The target was regulatory protein GemA from Bacillota.

Target sequence: MAKISKGQNAKIWAMARQLDLDSDLLHEFVYNYTGEKSIAALSRSQAAKVIDVMESRLGSRPANRVSKKQLWKIRQLARQLGWDDNPKRLQGFVKKYGGVDKPEWLSPAQAWKVIEGLKKLAERTENGG

Starting binder sequence: DDDEELLELLKQVFPMIRDSDIAYDELIDLFEDILEEVKDPEVAAEIRGMLAEIIAERERRRQ

In silico complex, binder last:
Amino acid sequence: MAKISKGQNAKIWAMARQLDLDSDLLHEFVYNYTGEKSIAALSRSQAAKVIDVMESRLGSRPANRVSKKQLWKIRQLARQLGWDDNPKRLQGFVKKYGGVDKPEWLSPAQAWKVIEGLKKLAERTENGG
Amino acid sequence: DDDEELLELLKQVFPMIRDSDIAYDELIDLFEDILEEVKDPEVAAEIRGMLAEIIAERERRRQ
Repeated sequence: MAKISKGQNAKIWAMARQLDLDSDLLHEFVYNYTGEKSIAALSRSQAAKVIDVMESRLGSRPANRVSKKQLWKIRQLARQLGWDDNPKRLQGFVKKYGGVDKPEWLSPAQAWKVIEGLKKLAERTENGG
Repeated sequence: DDDEELLELLKQVFPMIRDSDIAYDELIDLFEDILEEVKDPEVAAEIRGMLAEIIAERERRRQ
């Protein structure tokens, strides 16, 4: 009923920054919980739910552990690069950028860095622009 | 103090303008909407400064 407040909108973007989410991941996250692709189109109730989930993620990061969606994205990008047949390539990339031997051991911040690097490689080999 | 909270949130968002994949129009709309709501003239002045820089960065990227 009521539309998103300006403070709610700003808070979503600020928390995305704190969670190290890029614009694509932020909009995917919002869509997953609300069905809306536009943050400005959210109702006040939808925005409150998104904020609650984001605050929970910020408060519950006591473990240095990659999220389930980040792990799926890493594996999706590795598949695009053709690394399925040579898992040591992904392991080496994760070691270089994340400092751990397995993607499951990445912190959320390190996982976002790995995803960004893999996106660049996948874009150079597939999309071209 | 609502104005100061809004300012702190916008200060956290502002560095995103240096990212190459940011939605400048969406951020400009957000900053303009908040500027219309803010009552404290010192807070408004800081938001105007940030907004001007976001607009300038968008124009720089269009070249």

Structures and outcomes were computed rather than measured, with each effect judged by comparing predicted interfaces.

## Design 1: V13E, E26H

In the starting binder, the first baseline, V13 on helix 1 lay against target W13 and A14, and E26 on helix 2 met the same tryptophan. With V13E and E26H, the predicted hold on the target loosened greatly. The variant could not be placed reliably. Burying a charge at binder position 13 was a plausible cause, though E26H may have contributed.

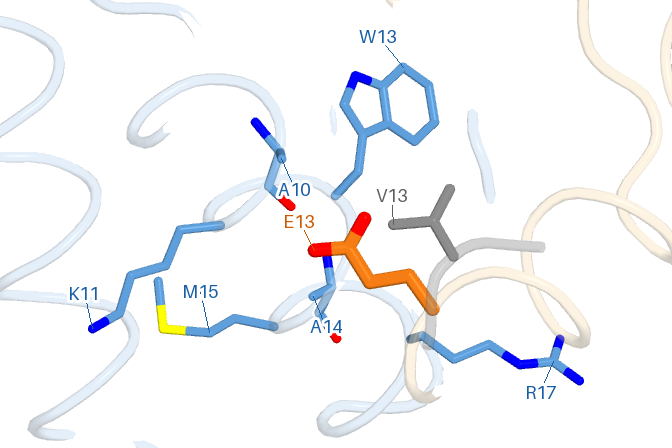
V13E overlaid on the baseline pose, with the old side chain gray, the new one orange, and target A10, W13, A14 and R17 blue. The close-ups each come from a single predicted structure, whose polar contacts are dashed; the description keeps to bonds found in a majority of the models.

## Design 2: S20N, D33S

Binder S20 had no stable target contact, while D33 on helix 2 touched target K6. The binder with S20N and D33S was expected to bind more avidly and became the baseline. Its S33 still touched that lysine and N20 found no steady partner, so the contacts did not explain the gain.

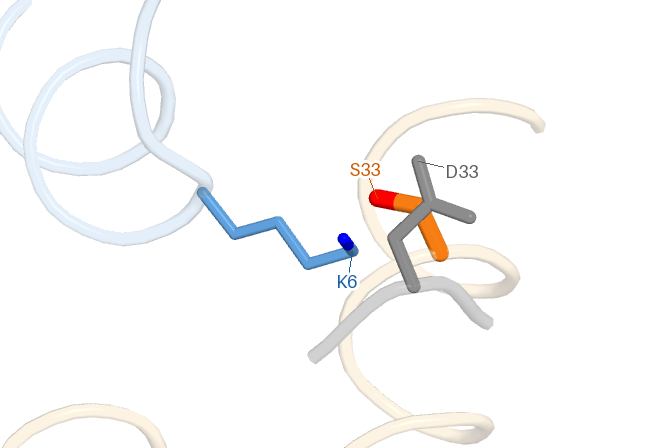
D33S beside target K6.

## Design 3: Q12P, A23G, S33D

Binder Q12 rested on target A14 and hydrogen-bonded to Q18, loop residue A23 grazed target W13 and S23, and S33 met target K6. Set against the baseline, the Q12P, A23G and S33D variant had far inferior predicted binding. No dependable pose emerged. Proline probably disrupted helix 1, although its effect was not isolated.

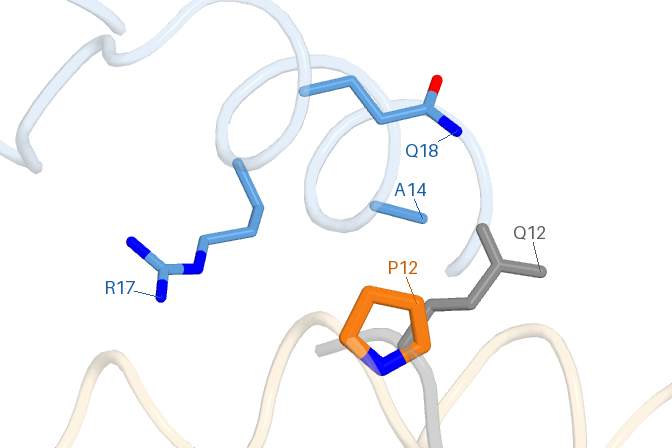
Q12P near target A14, R17 and Q18.

## Design 4: D19E, I22S, A23G

In the baseline, binder D19 and loop residue I22 lacked steady contacts, and A23 brushed target W13 and S23. With D19E, I22S and A23G, the modelled hold tightened, and all three were kept. Binder E19 formed a salt bridge with target R17, N20 reached target D22, and both new loop residues skimmed target S23. Glutamate's extra reach may have helped, as may a more flexible loop.

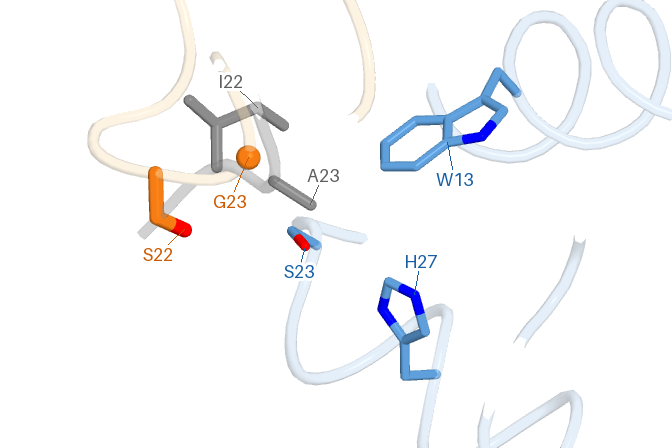
A23G and I22S near target W13, S23 and H27.

## Design 5: D2E, L9N, M16F

On binder helix 1, D2 had no stable contact, L9 lay against target A10 and K11, and M16 met target W13 and R17. The binder with D2E, L9N and M16F was expected to bind less avidly than the baseline. Its N9 kept the same neighbours, but F16 touched only target R17, and binder P15, E19 and N20 lost their contacts. Polar asparagine may have suited leucine's nonpolar site poorly, unsettling the helix.

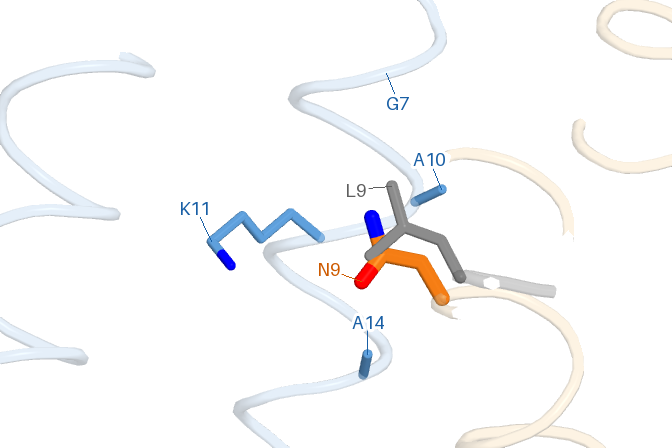
L9N among target G7, A10, K11 and A14.

## Design 6: P15K, L30N

Binder P15 touched target R17, and L30 on helix 2 covered target N9, A10 and W13. Against the baseline, the P15K and L30N variant showed much poorer computed binding. Its placement was uncertain. Losing leucine's hydrophobic surface or bringing lysine near the target's arginine could each have been responsible.

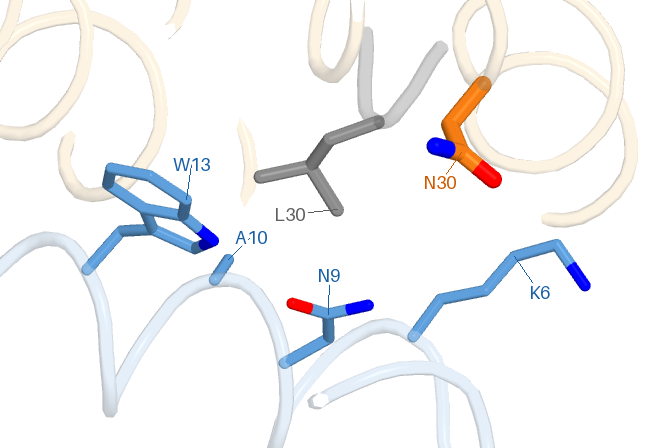
L30N overlaid on the baseline pose, with target K6, N9, A10 and W13.

## Design 7: V13A, L30I

Binder V13 sat against target W13 and A14, and L30 against target N9, A10 and W13. With V13A and L30I, the predicted hold loosened. Both positions kept their partners, and contacts even appeared elsewhere, including a hydrogen bond from binder N20 to the backbone of target S23. The contacts did not account for the loss, but smaller alanine or beta-branched isoleucine may have fitted less snugly.

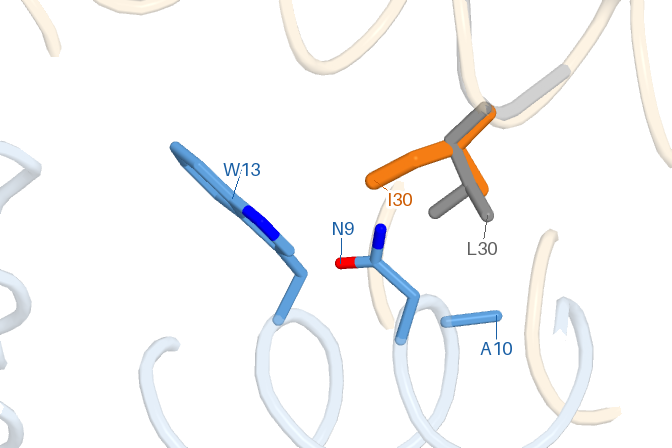
L30I with target N9, A10 and W13, the old binder overlaid on the new pose.

## Design 8: P15E, M16F

Binder P15 and M16 both touched target R17, and M16 also met target W13. The binder with P15E and M16F was expected to bind more avidly and became the baseline. Its E15 lay against target R17, while F16 spread across target W13, A16, R17, D22 and S23. Binder Q12, V13 and E19 gained contacts, though L30 left the tryptophan.

The ring probably filled this patch better, with glutamate complementing the arginine's charge. M16F had reached much less of the target in design 5, so its value apparently depended on the accompanying substitutions.

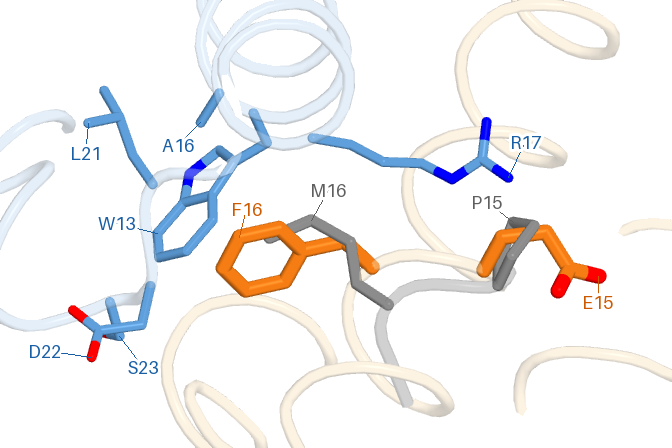
M16F and P15E with target W13, A16, R17, D22 and S23.

## Design 9: L6R, N20L, L30M

Binder L6 grazed target G7, N20 touched target D22, and L30 rested on target N9 and A10. Compared with the baseline, the L6R, N20L and L30M variant had far inferior predicted binding. Without a trustworthy pose, the cause remained open. Candidates included a positive charge near the target's lysines, a nonpolar group beside its aspartate, and a poorer shape at binder position 30.

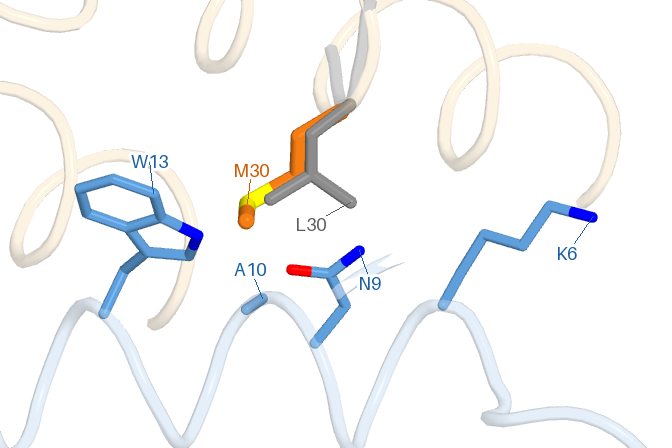
L30M overlaid on the baseline pose, with target K6, N9, A10 and W13.

## Design 10: L9N, Q12L

Binder L9 contacted target A10 and K11, while Q12 met target A14 and hydrogen-bonded to Q18. With L9N and Q12L, the modelled hold loosened sharply. Binder N9 traded target K11 for A14, and L12 touched target A14 and Q18 without the hydrogen bond. Both sites probably received the wrong polarity for their surroundings.

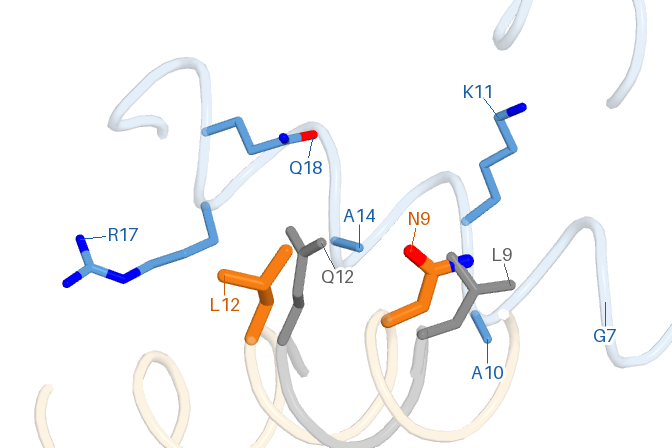
L9N and Q12L facing target A10, K11, A14 and Q18.

## Design 11: L27V, I34V, E37D

On binder helix 2, L27 touched target W13, while I34 and E37 met target K6, the latter with a salt bridge. The binder with L27V, I34V and E37D was expected to bind more avidly and became the baseline. Its V27 and D37 preserved those contacts, and V34 only brushed the lysine. Target K6 gained a backbone hydrogen bond with binder S33 and a salt bridge with binder E36. Shorter side chains may have let the helix settle around it.

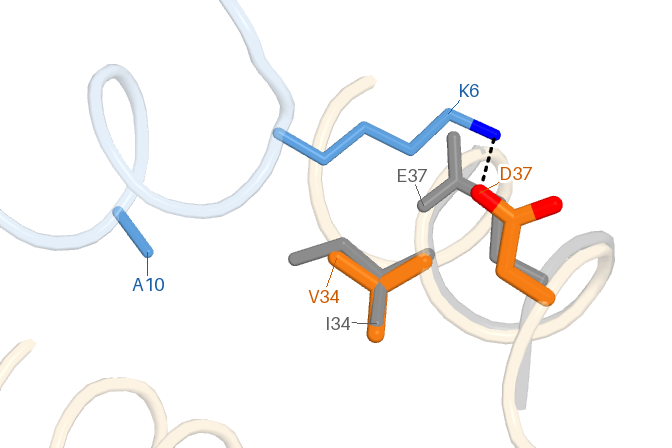
E37D and I34V near target K6 and A10.

## Design 12: Q12L, A52D

Binder Q12 touched target A14 and hydrogen-bonded to Q18, whereas A52 on helix 3 had no steady partner. Set against the baseline, the Q12L and A52D variant had inferior computed binding. Binder L12 retained only target A14, and D52 made no lasting contact. The missing hydrogen bond was the likeliest explanation.

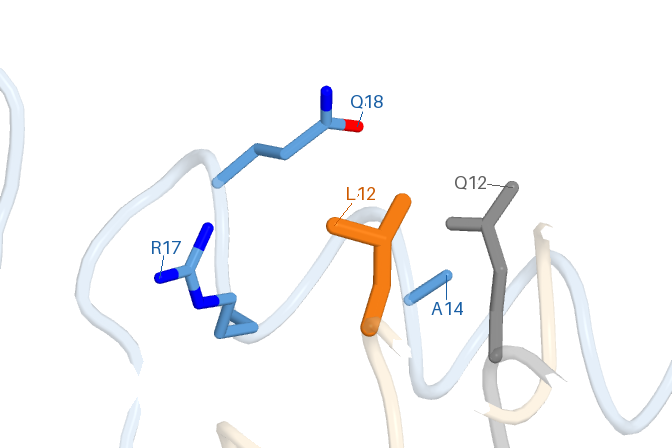
Q12L beside target A14, R17 and Q18.

## Design 13: Q12L, G49S

Binder Q12, the partner of target A14 and Q18, was replaced along with G49, a helix 3 residue without stable target contacts. With Q12L and G49S, the predicted hold loosened greatly. Leucine touched both partners but could not hydrogen-bond through its side chain, and binder S49 gained no contact. This again suggested that glutamine's amide mattered, although the contacts did not explain the larger loss.

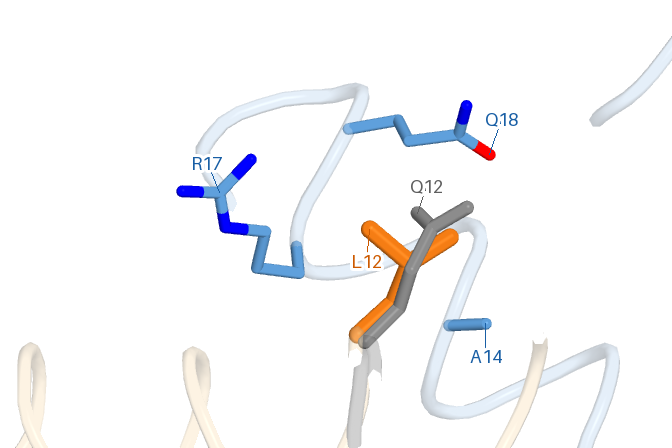
Q12L with target A14, R17 and Q18.

## Design 14: L9S, E26S

Binder L9 lay against target A10 and K11, and E26 touched target W13 and hydrogen-bonded to H27. The binder with L9S and E26S was expected to bind far less avidly than the baseline. Its S9 kept only target A10, S26 kept only target W13, and Q12 switched its hydrogen bond from target Q18 to R17. Serine was probably too short at one or both positions.

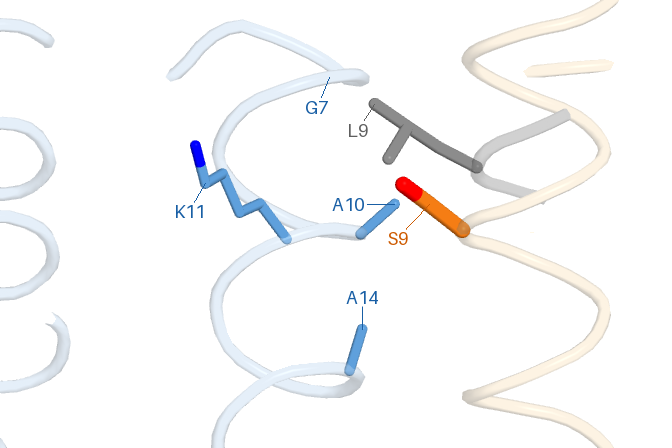
L9S among target G7, A10, K11 and A14.

## Design 15: E19W, E26H

Binder E19 formed a salt bridge with target R17, while E26 met target W13 and hydrogen-bonded to H27. Against the baseline, the E19W and E26H variant showed far inferior predicted binding. Both rings still touched the same partners, but the salt bridge and hydrogen bond were gone. Bulk apparently could not replace the carboxylates.

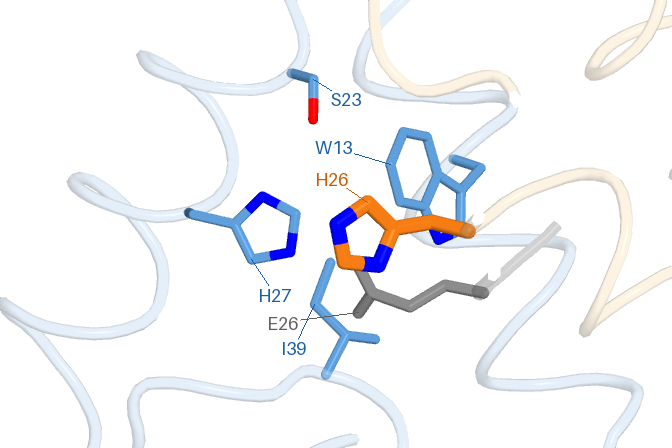
E26H near target W13, S23, H27 and I39.

## Design 16: S22N, E36P

Binder loop residue S22 skimmed target S23, and E36 formed a salt bridge with target K6. With S22N and E36P, the modelled hold loosened. Binder N22 settled against target S23 and hydrogen-bonded to D24, but P36 lost the lysine, and Q12 bonded to target R17 instead of Q18. The lost charge and proline's strain on helix 2 probably outweighed the new loop contacts.

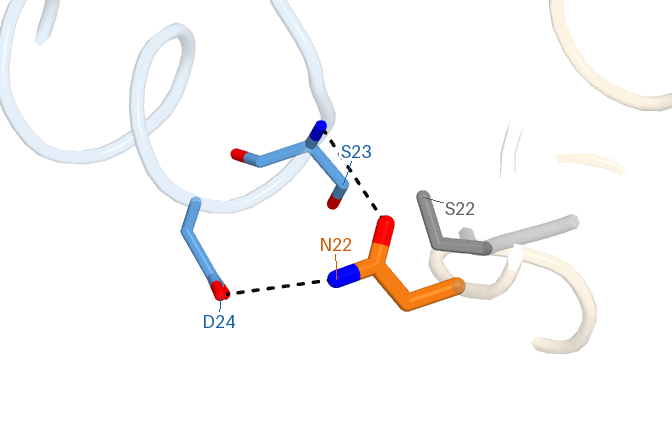
S22N beside target S23 and D24.

## Final design and target preferences

Design 11 was the best overall, with a confidently modelled interface and far better predicted binding than the start. It carried P15E, M16F, D19E, S20N, I22S, A23G, L27V, D33S, I34V and E37D.

Final binder sequence: DDDEELLELLKQVFEFIRENDSGYDEVIDLFESVLEDVKDPEVAAEIRGMLAEIIAERERRRQ

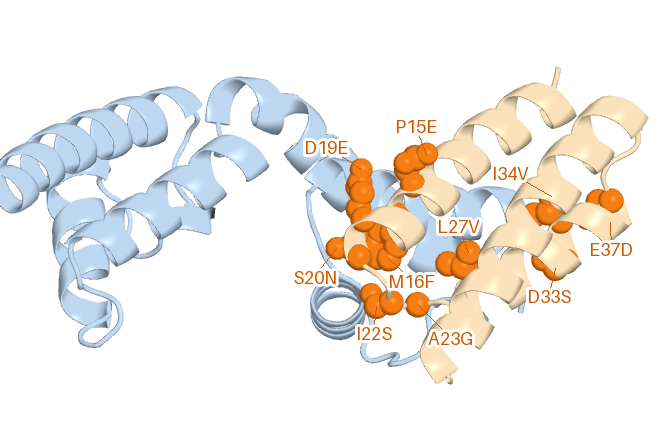
The final complex, with the target pale blue, the binder pale orange, and side chains that differ from the start as orange spheres.

The predictions favored a nonpolar centre of binder L9, V13, F16, V27 and L30 over the target helix bearing A10, W13 and A14. Around it they favored acidic binder residues at positions 15 and 19 for target R17, and at 36 and 37 for target K6. Binder Q12 and E26 supplied hydrogen bonds to target Q18 and H27, respectively, while small residues suited binder positions 22, 23 and 33.

Because substitutions came in groups, each positional preference remained an inference. The predictions disfavored binders with polar or smaller residues at 9 and 13, replacements for Q12 or L30, loss of the acids at 19, 26 or 36, or new prolines in the contacting helices.